# Nanobody mutations against a Flavobacteriales transcription elongation factor

A loop glutamate, set among largely hydrophobic patches, was the most distinctive residue of this site on a transcription elongation factor from Flavobacteriales. All structures and binding outcomes here were computed, and none was measured.

Target sequence: MEKLQLKKDILEAGKAKMEGVVNDFQERVNELKAAAGNDMQEIASQSESRTGSDIEFMDSLATQLDFAINELETLNRVDINTKHNKVEFGSVVVTDKRNLFVSTGIEEFEVGDKKYFGLSAQAPLYKNMAGCSQGDKVSFNGIEYKVLEVF

Starting nanobody (VHH) sequence: QVQLQESGGGLVQAGGSLRLSCAASGRSISSYTMGWFRQAPGKEREFVAAVSKSGGLTYNADSVKGRFTISRDNAKNTVSLQMNSLKPEDTAVYYCAASLLLGWDEKLYLYWGQGTQVTVSS

The two are predicted to dock like this:
Amino acid sequence: MEKLQLKKDILEAGKAKMEGVVNDFQERVNELKAAAGNDMQEIASQSESRTGSDIEFMDSLATQLDFAINELETLNRVDINTKHNKVEFGSVVVTDKRNLFVSTGIEEFEVGDKKYFGLSAQAPLYKNMAGCSQGDKVSFNGIEYKVLEVF
Amino acid sequence: QVQLQESGGGLVQAGGSLRLSCAASGRSISSYTMGWFRQAPGKEREFVAAVSKSGGLTYNADSVKGRFTISRDNAKNTVSLQMNSLKPEDTAVYYCAASLLLGWDEKLYLYWGQGTQVTVSS
Repeated sequence: MEKLQLKKDILEAGKAKMEGVVNDFQERVNELKAAAGNDMQEIASQSESRTGSDIEFMDSLATQLDFAINELETLNRVDINTKHNKVEFGSVVVTDKRNLFVSTGIEEFEVGDKKYFGLSAQAPLYKNMAGCSQGDKVSFNGIEYKVLEVF
Repeated sequence: QVQLQESGGGLVQAGGSLRLSCAASGRSISSYTMGWFRQAPGKEREFVAAVSKSGGLTYNADSVKGRFTISRDNAKNTVSLQMNSLKPEDTAVYYCAASLLLGWDEKLYLYWGQGTQVTVSS
């Protein structure tokens, strides 16, 4: 019960963090559109403008926005009621170094007085941790993680 | 809006070490996941390492695991790559990059430096 409520709080905080990222991408797109609109009278002259470079940057932004939206959808599929005793999708992994929520890649966020990262099941660190249980040790890039709890 | 400039590349013998630095301007790197990528001649650009905004989580490609360490100094607006036990296959142009997303796929990175050449002789 207490751990399920904690997992719910972790999921909601992670979603909020990712929603912030989506909003940041949308703001950057809006900024670029505004800048392009200010130059529209220059475009009619057929002069080569910065629009070619802006188009490539906009395509990169759109790709990243699509990725961030897909990550948020992945978070929506997490079942907080599923019990976990090994490192797998949907688990919270407490270690002596970092606290991880196996879901999508999410930058550091807080729940209570604890800090968490989202860890994608496709991430390099996850490959070393997958299937581990309480008490297991994992080495990654010269750092040893001791799995203290999984839920 | 962030500009990235790599430095510290050069020629080094196999087994040696080299430290790359990436200076950022325009915006603070505290808002970004920072990464290093590399591209050898005739090959596609590949992920090397990434570090979260706070520095609390790092990723490394399998090919450099245990040998390369990414770090960041948000106060100095720099990110670094310490490369130890260098091998000839580490020869490449190394790029610093910034992303709003925590990840290792180059498509997730918005801003890129111009690159610095690292050559490892046998």

Numbering runs sequentially along each chain, without an antibody scheme. The glutamate, target E107, hydrogen-bonded to binder T33 and the backbone of binder K53. CDR2 also covered target F117 and P124, while CDR3 lay against a helical face bearing target V21, F25, F57 and F67. Each design was made from the running best and compared with it.

## G56L/L101P/L108H

With G56L/L101P/L108H, the predicted complex seemed far more loosely bound. In CDR2, G56 had made a backbone hydrogen bond to target R98. In CDR3, L101 had touched target V21, F25 and F67, and L108 had shared F67. The variant could not be placed reliably, and no single mutation could be blamed.

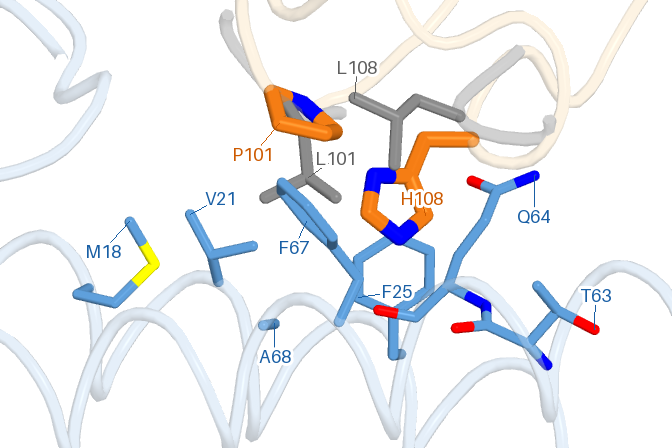
L101P and L108H laid onto the earlier pose near target V21, F25 and F67, with old side chains gray, new ones orange and target residues blue. Each close-up shows one of several predicted models, with close polar atoms joined by dashes; only those that persist from model to model count as bonds in the text.

## L108Y

Swapping in L108Y was predicted to give a stronger binder. The leucine had rested on target F67, whereas the tyrosine only grazed target Q64 and E71. Elsewhere, binder L102 gained contact with target I106, and the backbone of binder K107 bonded to Q64. The benefit may therefore have come from CDR3 settling differently. This design became the running best.

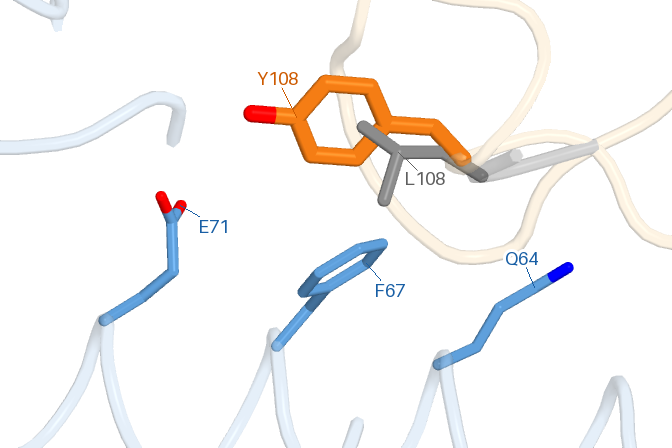
L108Y beside target Q64, F67 and E71.

## L102W

Under L102W, the computed interaction was strongly disfavoured. This CDR3 leucine had fitted against the target loop at G105, I106 and E107, and the variant had no dependable pose. The much larger indole probably lacked room there.

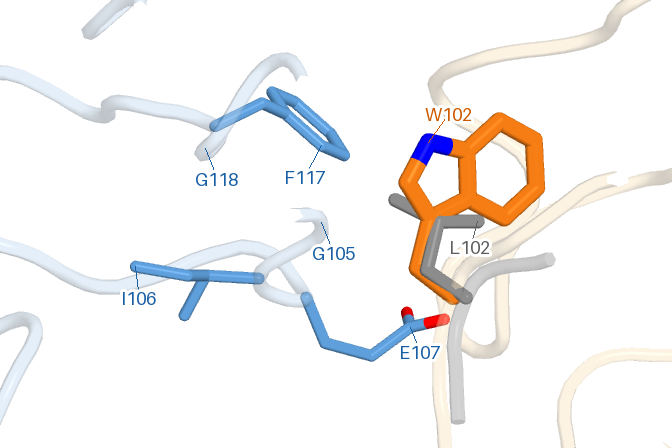
L102W beside target G105, I106 and E107.

## S52D

With S52D, the modelled complex seemed much more loosely bound. The CDR2 serine had sat against target F117, and no reliable pose emerged with aspartate. A carboxylate was plausibly a poor fit between an aromatic ring and the negative charge of target E107.

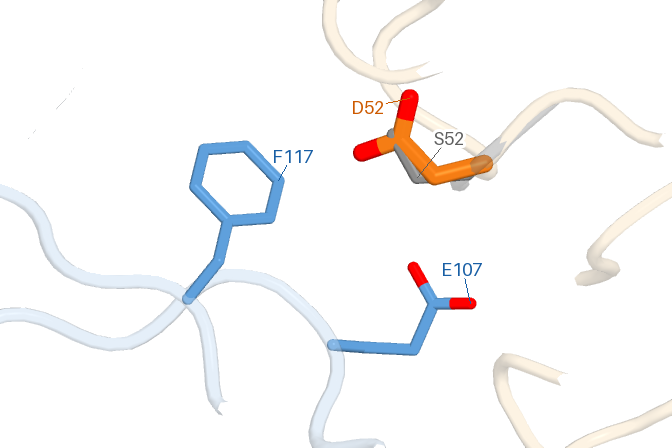
S52D beside target E107 and F117.

## L101N

Swapping in L101N was predicted to leave a far weaker binder. The leucine had occupied a hydrophobic patch of target M18, V21, F25 and A68, and the variant's placement was uncertain. Asparagine is similar in size, but its amide would likely have shed water without finding hydrogen-bond partners.

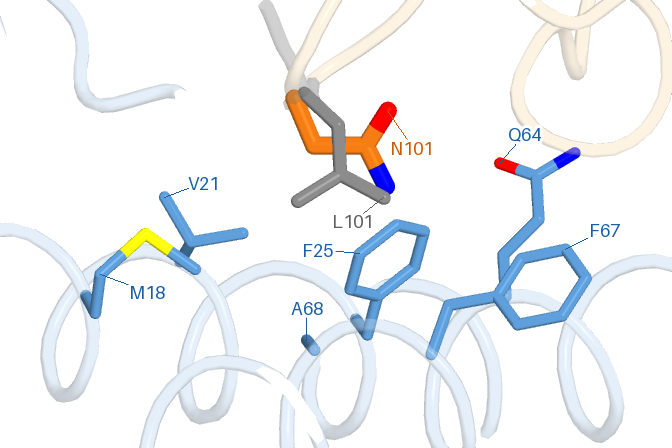
L101N laid onto the earlier pose near target M18, V21, F25 and A68.

## K53H

Under K53H, the predicted interaction was disfavoured. In CDR2, histidine kept the lysine's packing and backbone bond with target E107, added another hydrogen bond to it, and removed a like-charge pairing with target K17. Binder L110, however, lost contact with target Q64. The seemingly helpful local changes did not explain the result.

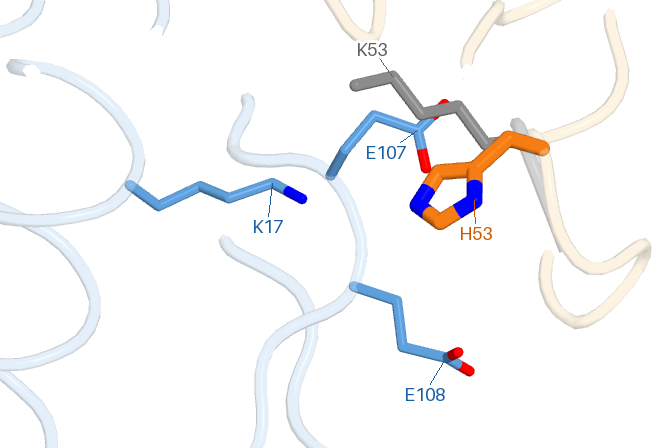
K53H beside target K17, E107 and E108.

## Y32I/S52A/L101F

With Y32I/S52A/L101F, the computed complex seemed far more loosely bound. Isoleucine could not reproduce the hydrogen bond from Y32 in CDR1 to target R28. Alanine removed the hydroxyl beside target F117, and phenylalanine brought a rigid ring to the patch around target V21. Without a trustworthy pose, these effects could not be separated.

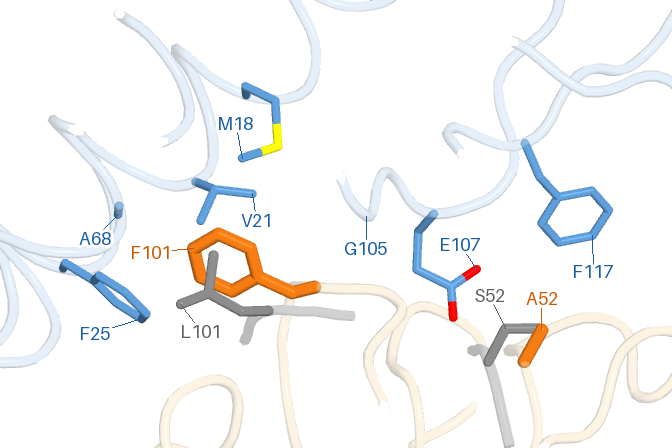
L101F and S52A near target M18, V21, F25, E107 and F117.

## L100K

Swapping in L100K was predicted to give a much weaker binder. This CDR3 leucine had leaned on target F25, and the variant found no convincing pose. Lysine probably made a poorer partner for the ring, and its charge may have been repelled by nearby target R28.

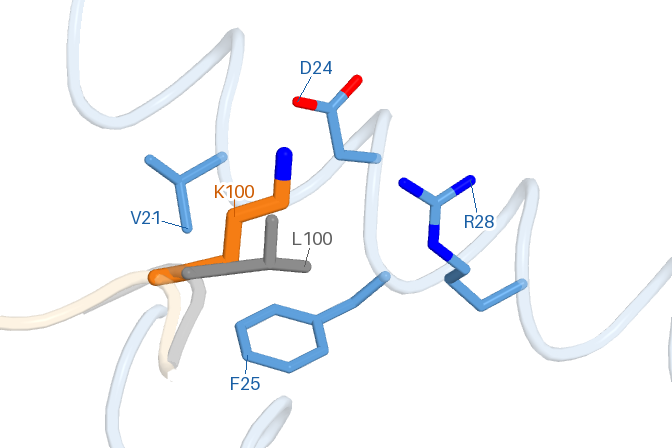
L100K laid onto the earlier pose near target D24, F25 and R28.

## K53Y/Y59I/Y109S

Under K53Y/Y59I/Y109S, the modelled interaction was heavily disfavoured. K53 had held target E107, Y59 in CDR2 had covered target A123, P124 and L125, and the backbone of Y109 in CDR3 had bonded to target Q64. The variant could not be positioned with confidence, leaving the responsible mutation unknown.

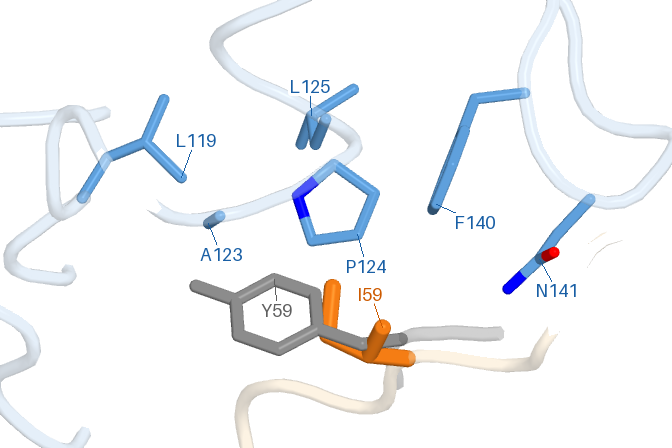
Y59I beside target A123, P124, L125 and F140.

## G56Y/K107L/L110I

With G56Y/K107L/L110I, the predicted complex seemed much more loosely bound. G56 had bonded to target R98, K107 had met target Q64 and F67, and L110 had nestled against target F57, L61 and Q64. No reliable pose resulted. Lost glycine flexibility or altered CDR3 packing could have contributed, but neither was tested alone.

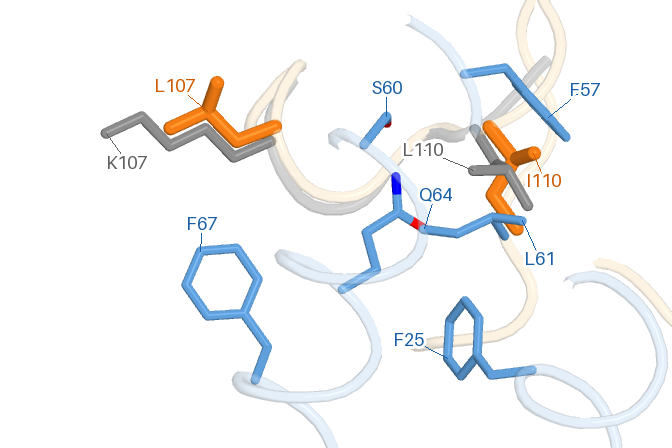
K107L and L110I laid onto the earlier pose near target F57, L61, Q64 and F67.

## Y32D/L101K/Y108K

Swapping in Y32D/L101K/Y108K was predicted to leave a far weaker binder. The mutations replaced a hydrogen-bond partner of target R28, the leucine in the hydrophobic patch, and the tyrosine near target E71. The variant's pose was unresolved. Burying a charge at 101 was a plausible cost, consistent with L101N, though it was not isolated.

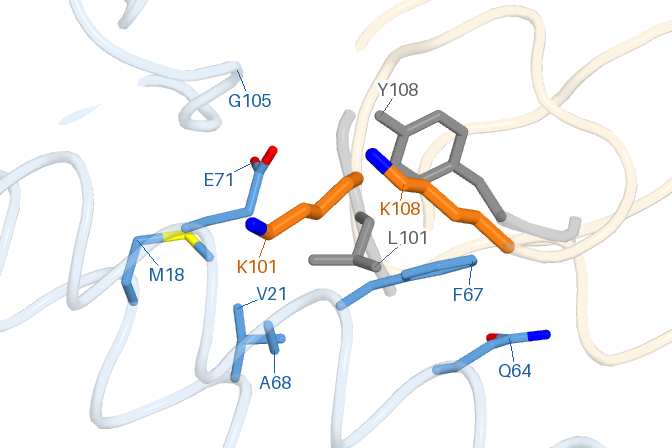
L101K and Y108K laid onto the earlier pose near target M18, V21, F67 and E71.

## Y59D

Under Y59D, the computed interaction was favoured. Aspartate gave up the tyrosine's contact with target A123, kept P124 and L125, reached F140 and hydrogen-bonded to the L125 backbone. That residue lies near the start of a helix, where free backbone NH groups often suit a carboxylate.

The shorter side chain may also have let the framework approach. Binder K65 bonded to target N128 and touched F140, and the backbone of binder F68 bonded to target N141. Binder Y32 and Y109 lost their bonds to target R28 and Q64, respectively. This design became the running best.

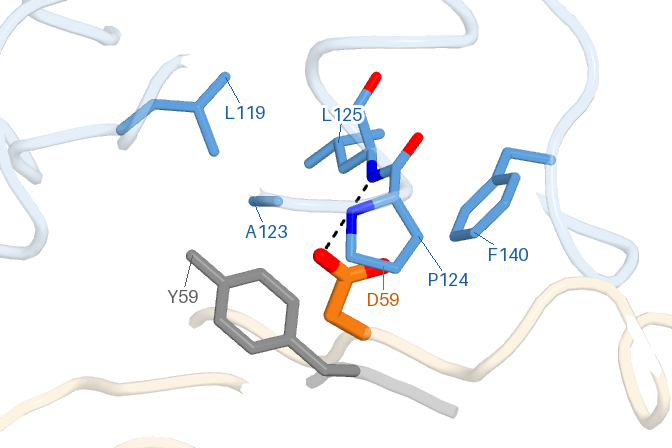
Y59D beside target A123, P124, L125 and F140.

## S52V

With S52V, the modelled complex seemed far more loosely bound. Valine kept contact with target F117 and added E107, while binder Y109 regained its bond to target Q64. However, binder F68 lost its bond to target N141, and binder L101 lost target V21. A purely nonpolar group beside E107 may have been costly, though the contacts did not fully explain so large a drop.

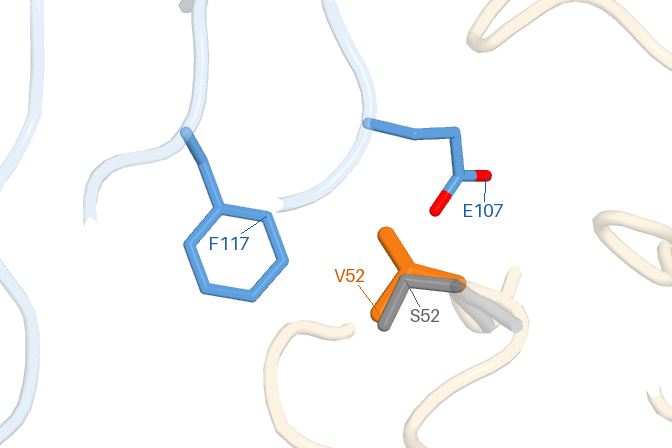
S52V beside target E107 and F117.

## S52T/S54G/K107P

Swapping in S52T/S54G/K107P was predicted to give a stronger binder. Threonine touched target E107 and F117 as valine had, but retained a hydroxyl. Glycine gave up the faint contacts of S54 with target E108 and F117. Proline stayed against target F67, lost the backbone bond to Q64, and may have stiffened CDR3. Binder W104 gained target L119, while binder D59 lost target F140. No one mutation could be credited, and all three entered the running best.

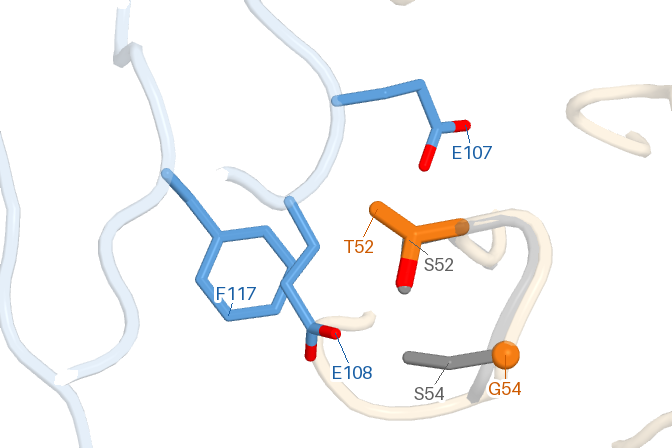
S52T and S54G beside target E107, E108 and F117.

## R27Y

Under R27Y, the predicted interaction was essentially unaffected. This CDR1 arginine had been close to the like charge of target R28, and tyrosine made no lasting contact. Any repulsion was apparently minor, and the running best kept R27.

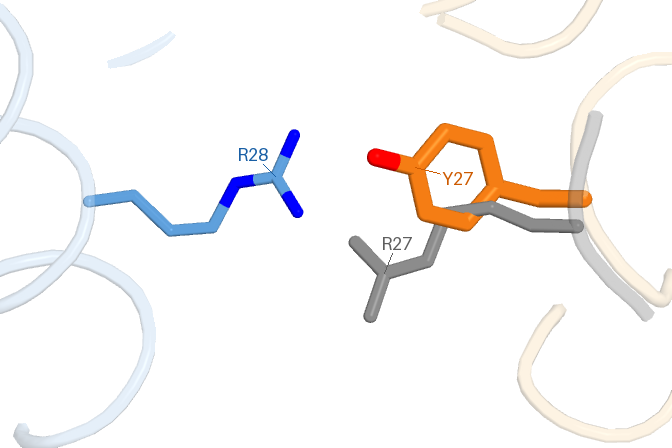
R27Y near target R28.

## Overall best design

The best design carried S52T/S54G/Y59D/K107P/L108Y. It had a confidently modelled interface and was predicted to bind far better than the starting nanobody. By then, binder Y108 touched target F67, hydrogen-bonded to E71 and bonded through its backbone to Q64.

Final sequence: QVQLQESGGGLVQAGGSLRLSCAASGRSISSYTMGWFRQAPGKEREFVAAVTKGGGLTDNADSVKGRFTISRDNAKNTVSLQMNSLKPEDTAVYYCAASLLLGWDEPYYLYWGQGTQVTVSS

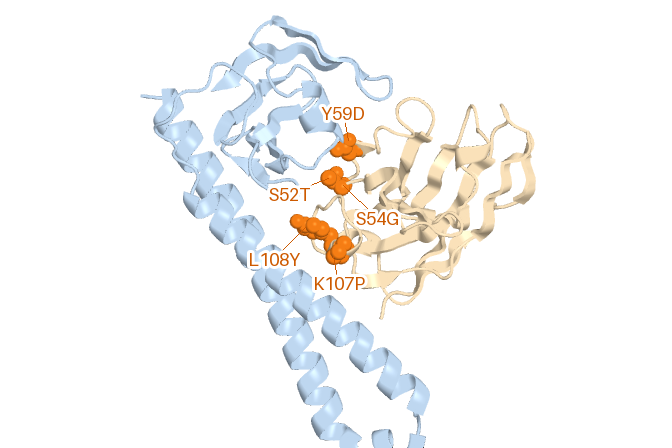
The final complex, with the target pale blue, the binder pale orange and side chains differing from the start as orange spheres.

## What the target wanted from a binder

The predictions favoured a hydrophobic CDR3, with leucine at 100 against target F25, at 101 against V21 and F25, and at 102 against G105 and I106. Tyrosine suited 108, beside target E71. Binder W104, near target P124, and L110, near target F57 and L61, also carried the interface, though neither was mutated alone.

In CDR2, the predictions favoured lysine over histidine at 53 beside target E107, and aspartate at 59 to engage the target L125 backbone. The best designs had a small hydroxyl-bearing residue at 52 against target F117. Glycine at 54 and proline at CDR3 position 107 were supported only together with S52T.

The predictions argued against lysine at 100, asparagine at 101, tryptophan at 102, and aspartate or valine at 52. Relieving like-charge pairings at 27 or 53 brought no predicted gain.